The target is a WWE domain-containing protein from a viral metagenome.

Target sequence: MENLNIVSGENKIILNKEQCIEVEIKFNVSKYGKKWSHIGDKLYYFSNPRNDEDKHNVIQLNSEEFSFIKTFIKE

Starting minibinder sequence: MERITKSITDDGGYYAESEKNRIYIQKLPGKDPEDPENYKVRIYQKDENGKETEKELTFKELKEYAIRKVRNLSDENEEQLNLIRFVLREL

Structure prediction before any mutation:
């Protein structure tokens, strides 16, 4: 499985499968999980693809969405 | 691929089921149902002999349990993890 690229302008985060699922879990129970459910759906279906389109390995986020997603990723 | 079913219970909670796992989410009496922290979670798992075990978790504990499973992902724990992920998406 390819890594997922999460992109906002020049900023980029690269997640493997396990990281993608972990971010999904944390995001879905967060305050924006319902408002931005499209992000949670993309995270879920990238790790559990229904078709070839779900395997697309780039998610474009605006700066607000990207900053929020970044809070679930640790060094 | 596992098949997941969902039912809504009379107390405002719900019940999710896959082949070997069931998760029951019960609303805590007198608590705000809009807050996911006000739900009790019970996980039932069937072993190889058909014997069912029960684990009771808070919502916070369920999230932490799911993260531990991801960090130790295996074919054996994948069905339960996927059922938990379904439940967390539905809340």
């Amino acid at each position: 499985m390819e890594n997922l690229n999460i992109v906002s302008g020049e900023n980029k985060i690269i997640l493997n499968k396990e990281q993608c699922i972990e971010v999904e879990i944390k995001f879905n129970v967060s305050k924006y999980g319902k408002k931005w459910s499209h992000i949670g759906d993309k995270l879920y279906y990238f790790s559990n693809p229904r078709n070839d389109e779900d395997k697309h390995n780039v998610i474009q986020l605006n700066s607000e969405e990207f900053s929020f997603i970044k809070t679930f990723i640790k060094e | 691929m596992e098949r997941i079913t969902k039912s809504i219970t009379d107390d405002g909670g719900y019940y999710a089921e896959s082949e070997k796992n069931r998760i029951y989410i019960q609303k805590l009496p007198g608590k705000d149902p809009e807050d996911p922290e006000n739900y009790k979670v019970r996980i039932y798992q069937k072993d190889e002999n058909g014997k069912e075990t029960e684990k009771e978790l808070t919502f916070k504990e369920l999230k932490e349990y799911a993260i531990r499973k991801v960090r130790n992902l295996s074919d054996e724990n994948e069905e339960q993890l996927n059922l938990i992920r379904f439940v967390l998406r539905e809340l």

All structures here are computed, and the effect of each sequence change is inferred from a predicted interface, not measured.

## Mutant 1: positions 36 and 63

The binder takes two substitutions: proline 36 to arginine in helix 1 and lysine 63 to alanine in helix 2. Pro36 has no stable target contact, while Lys63 rests against the target's Val29.

Predicted affinity is higher, and this mutant becomes the incumbent, the design that further substitutions build on. Arg36 hydrogen-bonds to the backbone of target Asn28, and Ala63 retains the Val29 contact. The binder's Arg85 also gains a hydrogen bond to target Asn48, and its Leu88 reaches target Ile25. Either the added contacts or the removal of a charge beside valine could explain the gain.

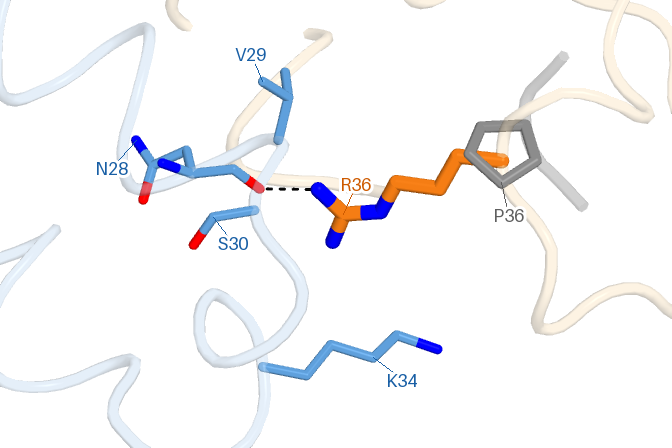
Proline 36 to arginine, with the old side chain gray, the new one orange, and target Asn28, Val29, Ser30 and Lys34 blue. Throughout, dashed lines are the polar contacts of just the one model drawn; the text goes by what most predictions agree on, which may be fewer bonds.

## Mutant 2: positions 63 and 67

Helix 2 receives alanine 63 to serine and isoleucine 67 to leucine. Ala63 touches target Val29, and Ile67 lies across target Glu22, Ile25 and Lys26.

With predicted affinity about the same, the incumbent stays. Leu67 keeps the same partners, Ser63 only grazes target Ile25 and Val29, and binder Arg89 loses a hydrogen bond to target Tyr45. Both replacements roughly preserve size, which probably makes them tolerable.

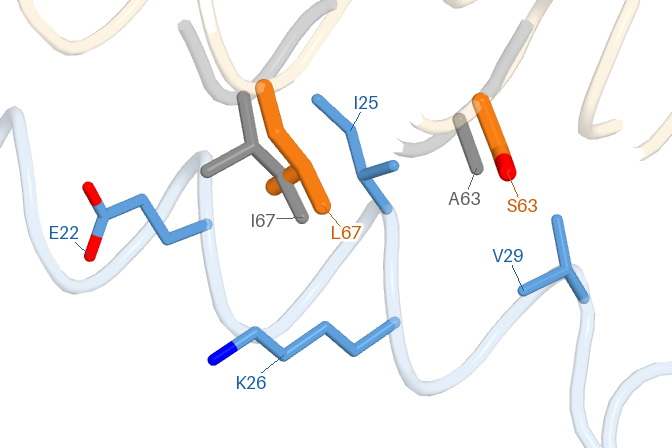
Isoleucine 67 to leucine and alanine 63 to serine, with target Glu22, Ile25, Lys26 and Val29.

## Mutant 3: position 36

Arginine 36 to aspartate reverses the charge of the residue that bonds to the target's Asn28 backbone.

Predicted affinity hardly moves, and Arg36 is retained. Asp36 makes no lasting target contact, so the hydrogen bond appears dispensable. This hints that Ala63 matters to the earlier gain, although simply removing Pro36 might also help.

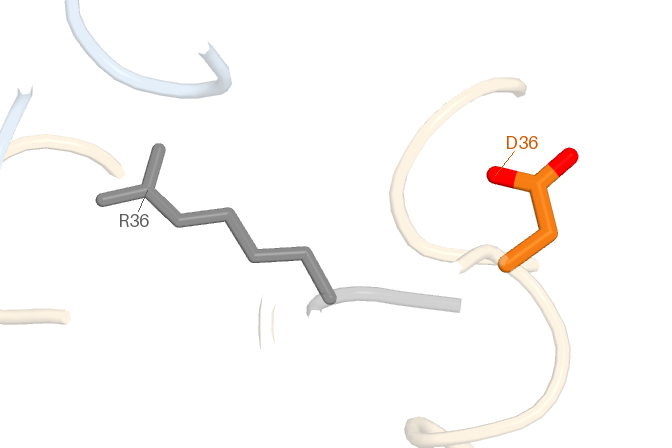
Arginine 36 to aspartate, with the old binder overlaid on the new pose and no target residue near enough to draw.

## Mutant 4: positions 36 and 81

Arginine 36 to asparagine is paired with leucine 81 to phenylalanine. Arg36 bonds to the backbone of target Asn28, while Leu81, in helix 3, just brushes target Ile25.

The pair gives much lower predicted affinity and is dropped. Asn36 skims target Val29 and Ser30, and Phe81 presses against target Ile21 and Ile25. Binder Arg85 loses target Ile25 and Asn48, and binder Val70 loses target Glu18. Since position 36 tolerates aspartate, crowding by the ring is a plausible cause, though neither substitution is tested alone.

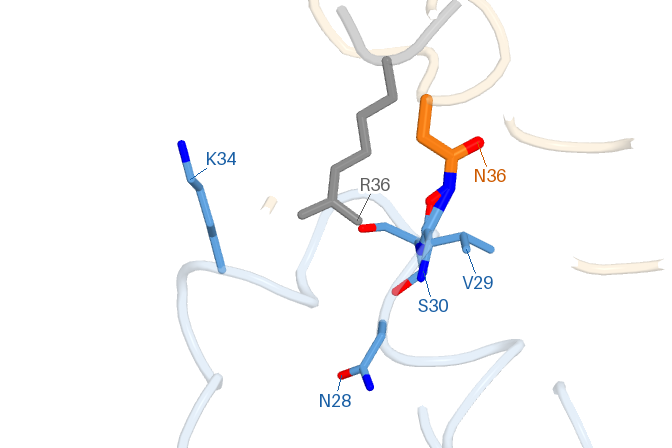
Arginine 36 to asparagine, beside target Asn28, Val29, Ser30 and Lys34.

## Mutant 5: position 70

Valine 70 to lysine alters a helix 2 residue that sits against target Glu18, Ile21 and Glu22.

Predicted affinity is lower, so valine stays. Lys70 touches Glu18 and Ile21 but forms no salt bridge. Binder Arg85 loses its hydrogen bond to target Ser47, and binder Leu88 leaves target Ile25. Despite the nearby glutamates, lysine probably pays for bringing a charge against hydrophobic surface.

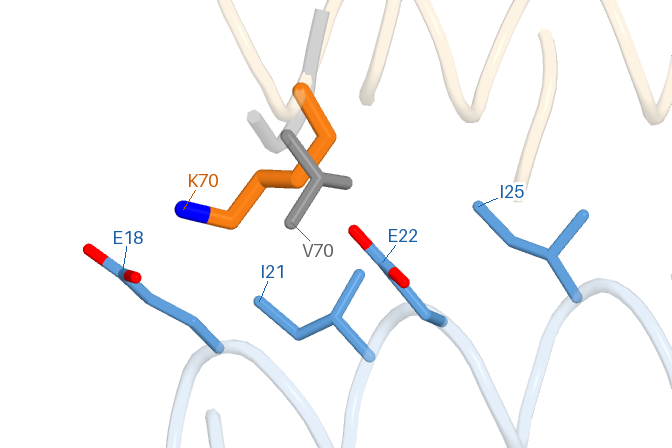
Valine 70 to lysine, facing target Glu18, Ile21, Glu22 and Ile25.

## Mutant 6: positions 63 and 88

This mutant combines alanine 63 to arginine with leucine 88 to lysine in helix 3. Both original residues contact target Val29, and Leu88 also meets target Ile25.

Predicted affinity is far lower, and the incumbent stands. The binder cannot be placed reliably, so no new contacts can be read. A likely explanation is that long, charged side chains are costly to bury against isoleucine and valine, which offer them no polar partner.

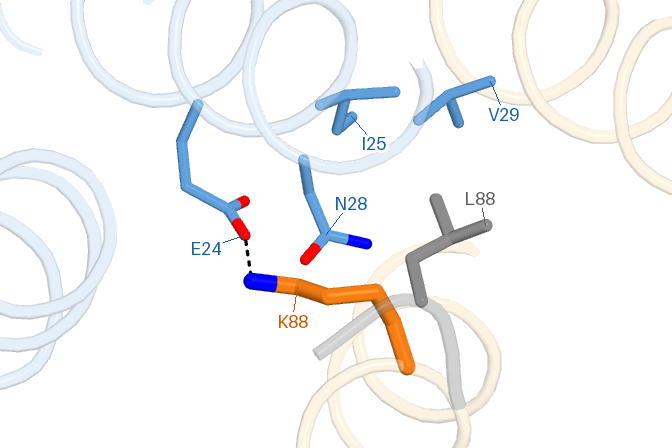
Leucine 88 to lysine, with target Glu24, Ile25, Asn28 and Val29.

## Mutant 7: position 91

Leucine 91 to glutamate changes the binder's C-terminal residue, which lightly touches target Lys34.

There is no clear shift in predicted affinity, and leucine is kept. Glu91 makes the same marginal contact without a salt bridge, while binder Phe59 loses target Val29. A chain end may be too mobile to profit from a nearby opposite charge.

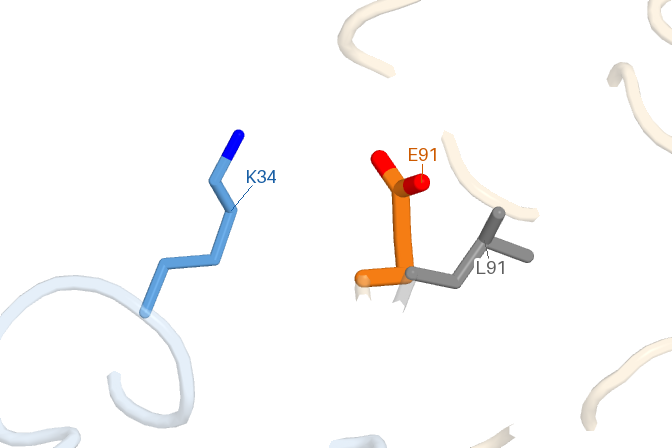
Leucine 91 to glutamate, near target Lys34.

## Mutant 8: position 70

Valine 70 to glycine removes the side chain lying against target Glu18, Ile21 and Glu22.

The mutant roughly matches the incumbent in predicted affinity and is not adopted. Gly70 scarcely reaches Glu18. Binder Leu88 loses target Ile25 and Val29, and binder Arg85 loses target Asn48, but a new salt bridge from binder Glu78 to target Lys17 may compensate. Losing bulk here seems easier than accepting lysine.

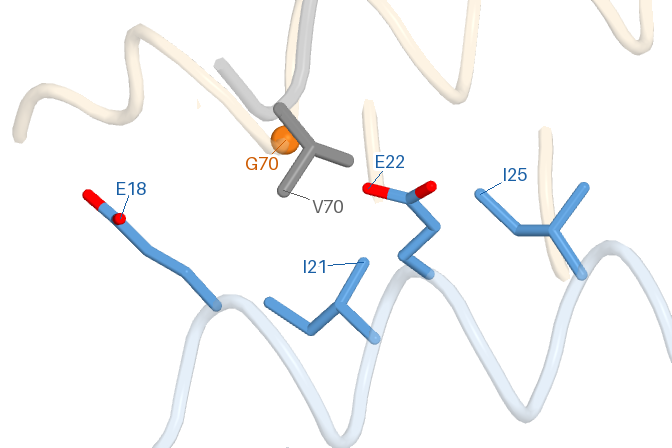
Valine 70 to glycine, with target Glu18, Ile21, Glu22 and Ile25.

## Mutant 9: positions 36 and 66

Arginine 36 to glutamate accompanies alanine 66 to tyrosine. Arg36 bonds to the target's Asn28 backbone, and Ala66, in helix 2, is just within reach of target Ile25.

The result is much lower predicted affinity, with no dependable binding geometry, and the incumbent remains. Because a negative charge at position 36 is tolerated in mutant 3, suspicion falls on tyrosine, which may not fit alanine's space. The paired change leaves this unproven.

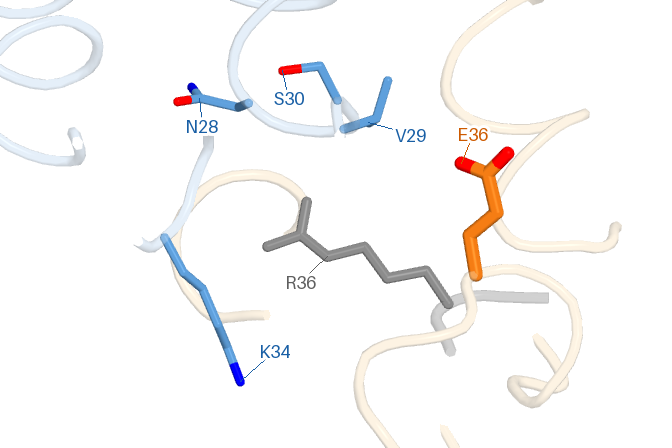
Arginine 36 to glutamate, with the mutant overlaid on the earlier pose beside target Asn28, Val29, Ser30 and Lys34.

## Mutant 10: positions 36 and 67

Arginine 36 to asparagine now comes with isoleucine 67 to proline. Arg36 reaches the backbone of target Asn28, while Ile67 covers target Glu22, Ile25 and Lys26.

Predicted affinity is sharply lower, and both substitutions are discarded. The binder's placement is uncertain. Proline lacks the backbone hydrogen-bond donor a helix uses and may distort helix 2. Asn36 cannot be cleared, however, since both mutants carrying it fare poorly.

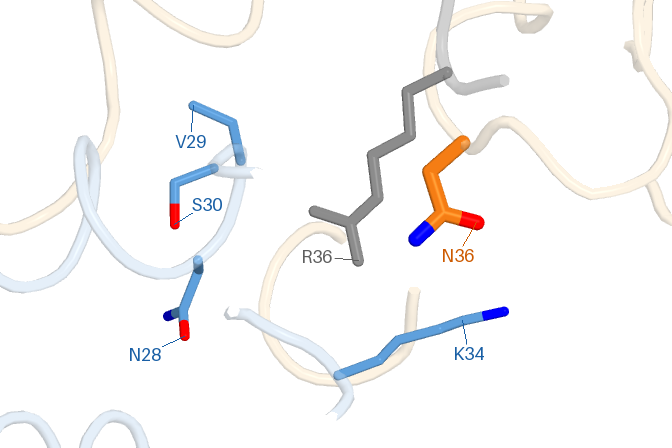
Arginine 36 to asparagine, with the mutant superimposed on the earlier pose near target Asn28, Val29, Ser30 and Lys34.

## Mutant 11: position 40

Lysine 40 to proline falls in strand 4, where the lysine has no consistent target contact.

Higher predicted affinity makes this the new incumbent. Pro40 does not engage the target either. Binder Glu90 gains a backbone hydrogen bond to target Lys34, while binder Leu88 loses target Ile25. These contacts do not clearly explain the gain; proline might act by restricting the binder's backbone.

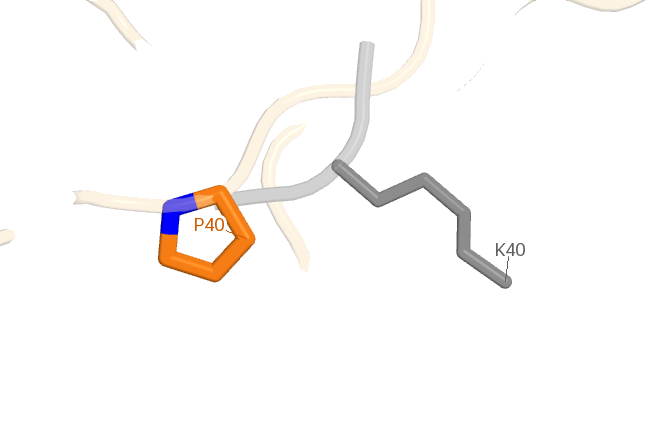
Lysine 40 to proline, with no target residue close enough to show.

## Mutant 12: positions 60 and 70

Helix 2 takes lysine 60 to alanine and valine 70 to leucine. Lys60 grazes target Val29, and Val70 now contacts target Glu18 and Ile21.

Predicted affinity is essentially unchanged, so neither is carried forward. Ala60 remains peripheral, and the longer Leu70 adds target Glu22, while binder Leu88 loses target Val29. The packing gained and lost may balance.

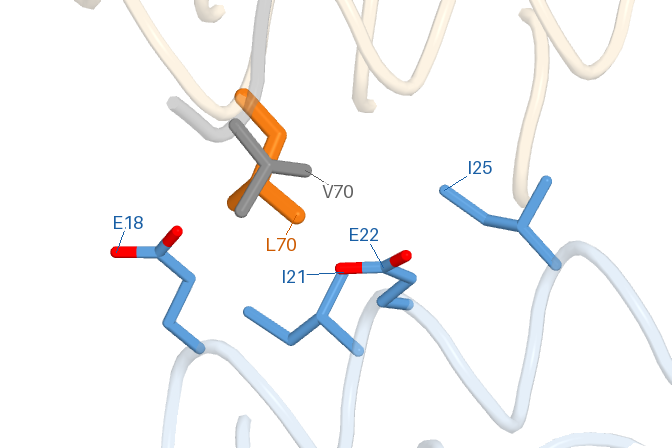
Valine 70 to leucine, against target Glu18, Ile21, Glu22 and Ile25.

## Mutant 13: position 85

Arginine 85 to isoleucine lies in helix 3. On the target, Arg85 packs against Ile21, Ile25 and Tyr44, forms a salt bridge with Glu24, and hydrogen-bonds to Ser47 and Asn48.

This mutant has far lower predicted affinity, and arginine stays. Ile85 still touches Ile25 and Tyr44 but loses Ile21 and all those polar interactions. The site apparently needs both parts of arginine: a long stem for packing and a charged tip that donates hydrogen bonds.

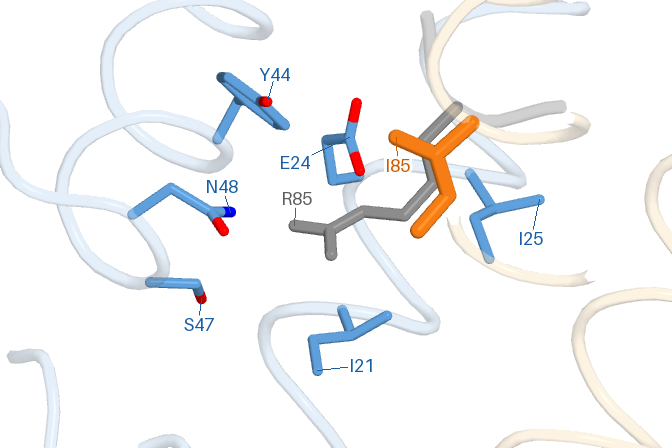
Arginine 85 to isoleucine, among target Ile21, Glu24, Ile25, Tyr44, Ser47 and Asn48.

## Mutant 14: positions 1 and 87

Methionine 1 to glutamine at the N-terminus joins valine 87 to isoleucine in helix 3. Neither original residue holds a target contact.

Little changes in predicted affinity, and the incumbent is kept. Both new residues also stay off the interface. Binder Arg36 gains contact with target Ser30 and Lys31, and the backbones of binder Glu37 and target Val29 form a hydrogen bond, without evident benefit.

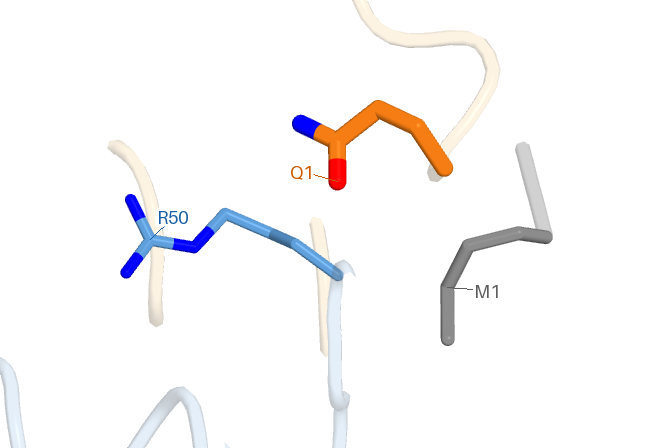
Methionine 1 to glutamine, with the old binder overlaid on the new pose and target Arg50 drawn.

## Mutant 15: positions 43 and 70

Isoleucine 43 to phenylalanine in strand 4 is combined with valine 70 to leucine. Ile43 has no regular target partner, while Val70 meets target Glu18 and Ile21.

Predicted affinity comes out higher, and both substitutions enter the incumbent. Leu70 again adds target Glu22, and Phe43 makes no stable target contact. Since Leu70 brings no gain alongside Ala60, Phe43 may contribute through the binder's own packing, alone or together with leucine. The contacts do not settle this.

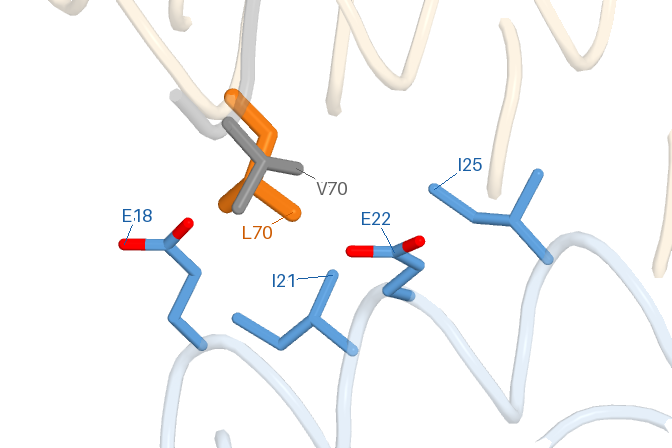
Valine 70 to leucine, beside target Glu18, Ile21, Glu22 and Ile25.

## Mutant 16: positions 60 and 85

The substitutions are lysine 60 to leucine and arginine 85 to histidine. Lys60 brushes target Val29, while Arg85 bonds to target Glu24, Ser47 and Asn48 and lies against Ile21, Ile25 and Tyr44.

Much lower predicted affinity leaves the incumbent in place. Leu60 remains marginal. His85 hydrogen-bonds to Glu24 and touches Ile25 and Tyr44, but the salt bridge and the bonds to Ser47 and Asn48 disappear. Binder helix 1 also loses contacts with target Ser30 and Lys31. In light of mutant 13, the shorter, mostly neutral histidine is the likelier cause.

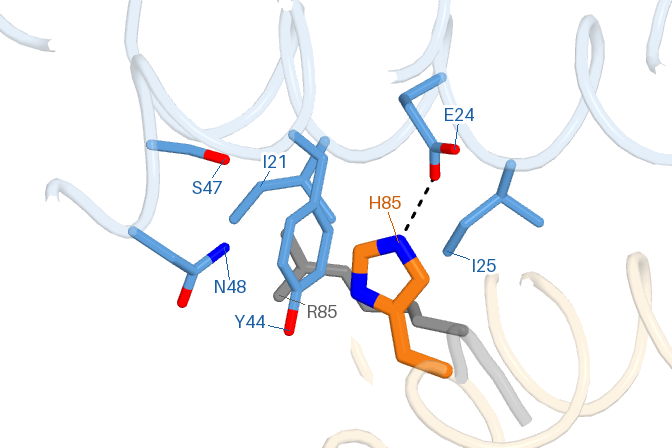
Arginine 85 to histidine, among target Ile21, Glu24, Ile25, Tyr44, Ser47 and Asn48.

## Mutant 17: position 57

Leucine 57 to methionine affects a strand 5 residue without a persistent target contact.

Predicted affinity holds level, and leucine remains. Met57 is likewise off the interface, where a similar hydrophobic residue is probably easy to accommodate. Elsewhere, binder Arg36 picks up packing with target Ser30 and Lys31, as does binder Arg89 with target Tyr45, while binder Pro33 loses Lys31.

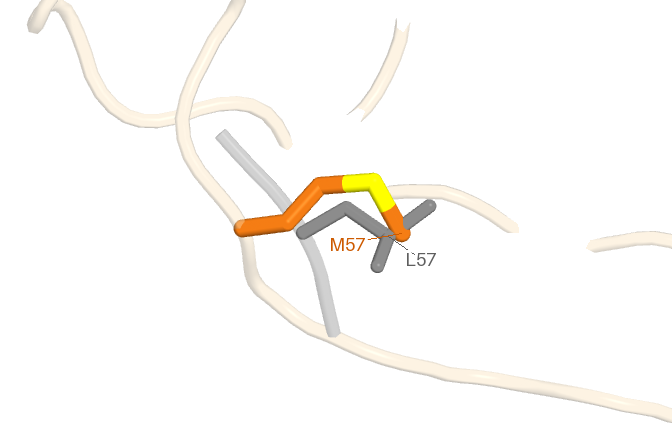
Leucine 57 to methionine, with no target residue within drawing range.

## Mutant 18: position 29

Proline 29 to glutamate changes a binder loop residue that has no settled contact with the target.

The substitution leaves predicted affinity about the same and is not kept. The glutamate finds no target partner, which may explain its small effect. Binder Leu88 regains target Ile25, while binder Pro33 slips off target Lys31.

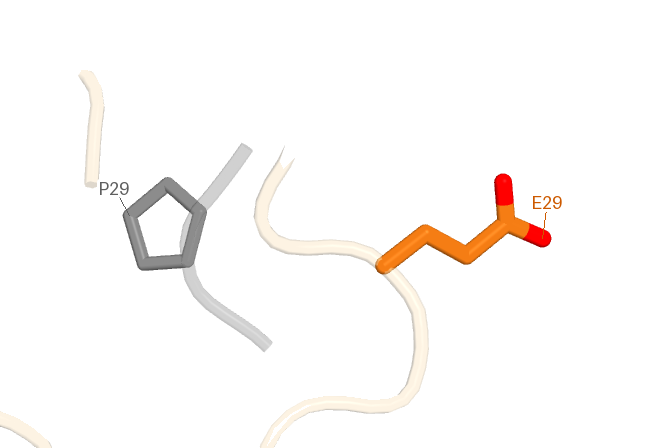
Proline 29 to glutamate, with the old binder superimposed on the new pose and no target residue near enough to show.

## Mutant 19: position 88

Leucine 88 to phenylalanine enlarges a helix 3 side chain resting on target Val29.

Predicted affinity is comparable, so the incumbent stands. Phe88 spans target Ile25 and Val29, but binder Ala66 loses its contact with Ile25. The ring seems to redistribute hydrophobic packing without adding to it overall.

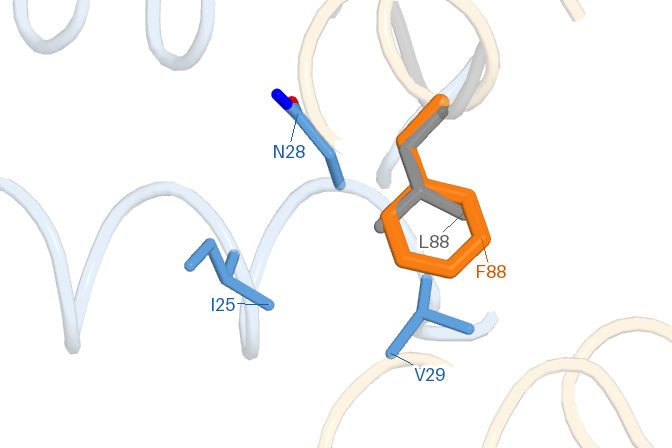
Leucine 88 to phenylalanine, with target Ile25, Asn28 and Val29.

## What this target wants

The best design is mutant 15, with far higher predicted affinity than the start. It carries Arg36, Pro40, Phe43, Ala63 and Leu70, and its interface is modelled with confidence.

Final sequence: MERITKSITDDGGYYAESEKNRIYIQKLPGKDPEDRENYPVRFYQKDENGKETEKELTFKELAEYAIRKLRNLSDENEEQLNLIRFVLREL

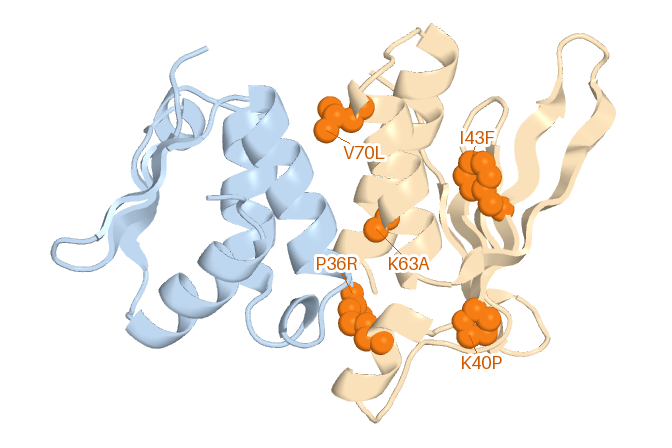
The final complex, with the target pale blue, the binder pale orange, and side chains that differ from the start as orange spheres.

The predictions favor a binder that covers target Ile21, Ile25 and Val29 with nonpolar side chains from helices 2 and 3, here Phe59, Ala63, Ala66, Ile67, Leu70 and Leu88. Small residues appear to suit positions 63 and 66, while 67 accepts leucine and 88 accepts phenylalanine. Position 70 tolerates a range of uncharged residues.

The clearest preference is for arginine at binder position 85, linking that hydrophobic patch to target Glu24, Ser47 and Asn48. Around it, binder Arg71, Arg89 and Glu34 form salt bridges with target Glu22, Asp41 and Lys31, respectively, though none is tested by substitution. Binder Arg36 reaches the target backbone but appears replaceable by aspartate. Away from the interface, Pro40 and, less certainly, Phe43 are worth keeping.

The predictions argue against replacing binder Arg85 or putting lysine at 70. With less certainty, because the substitutions come in pairs, they also disfavor positive charges at 63 and 88, aromatic rings at 66 and 81, proline at 67, and possibly asparagine or glutamate at 36.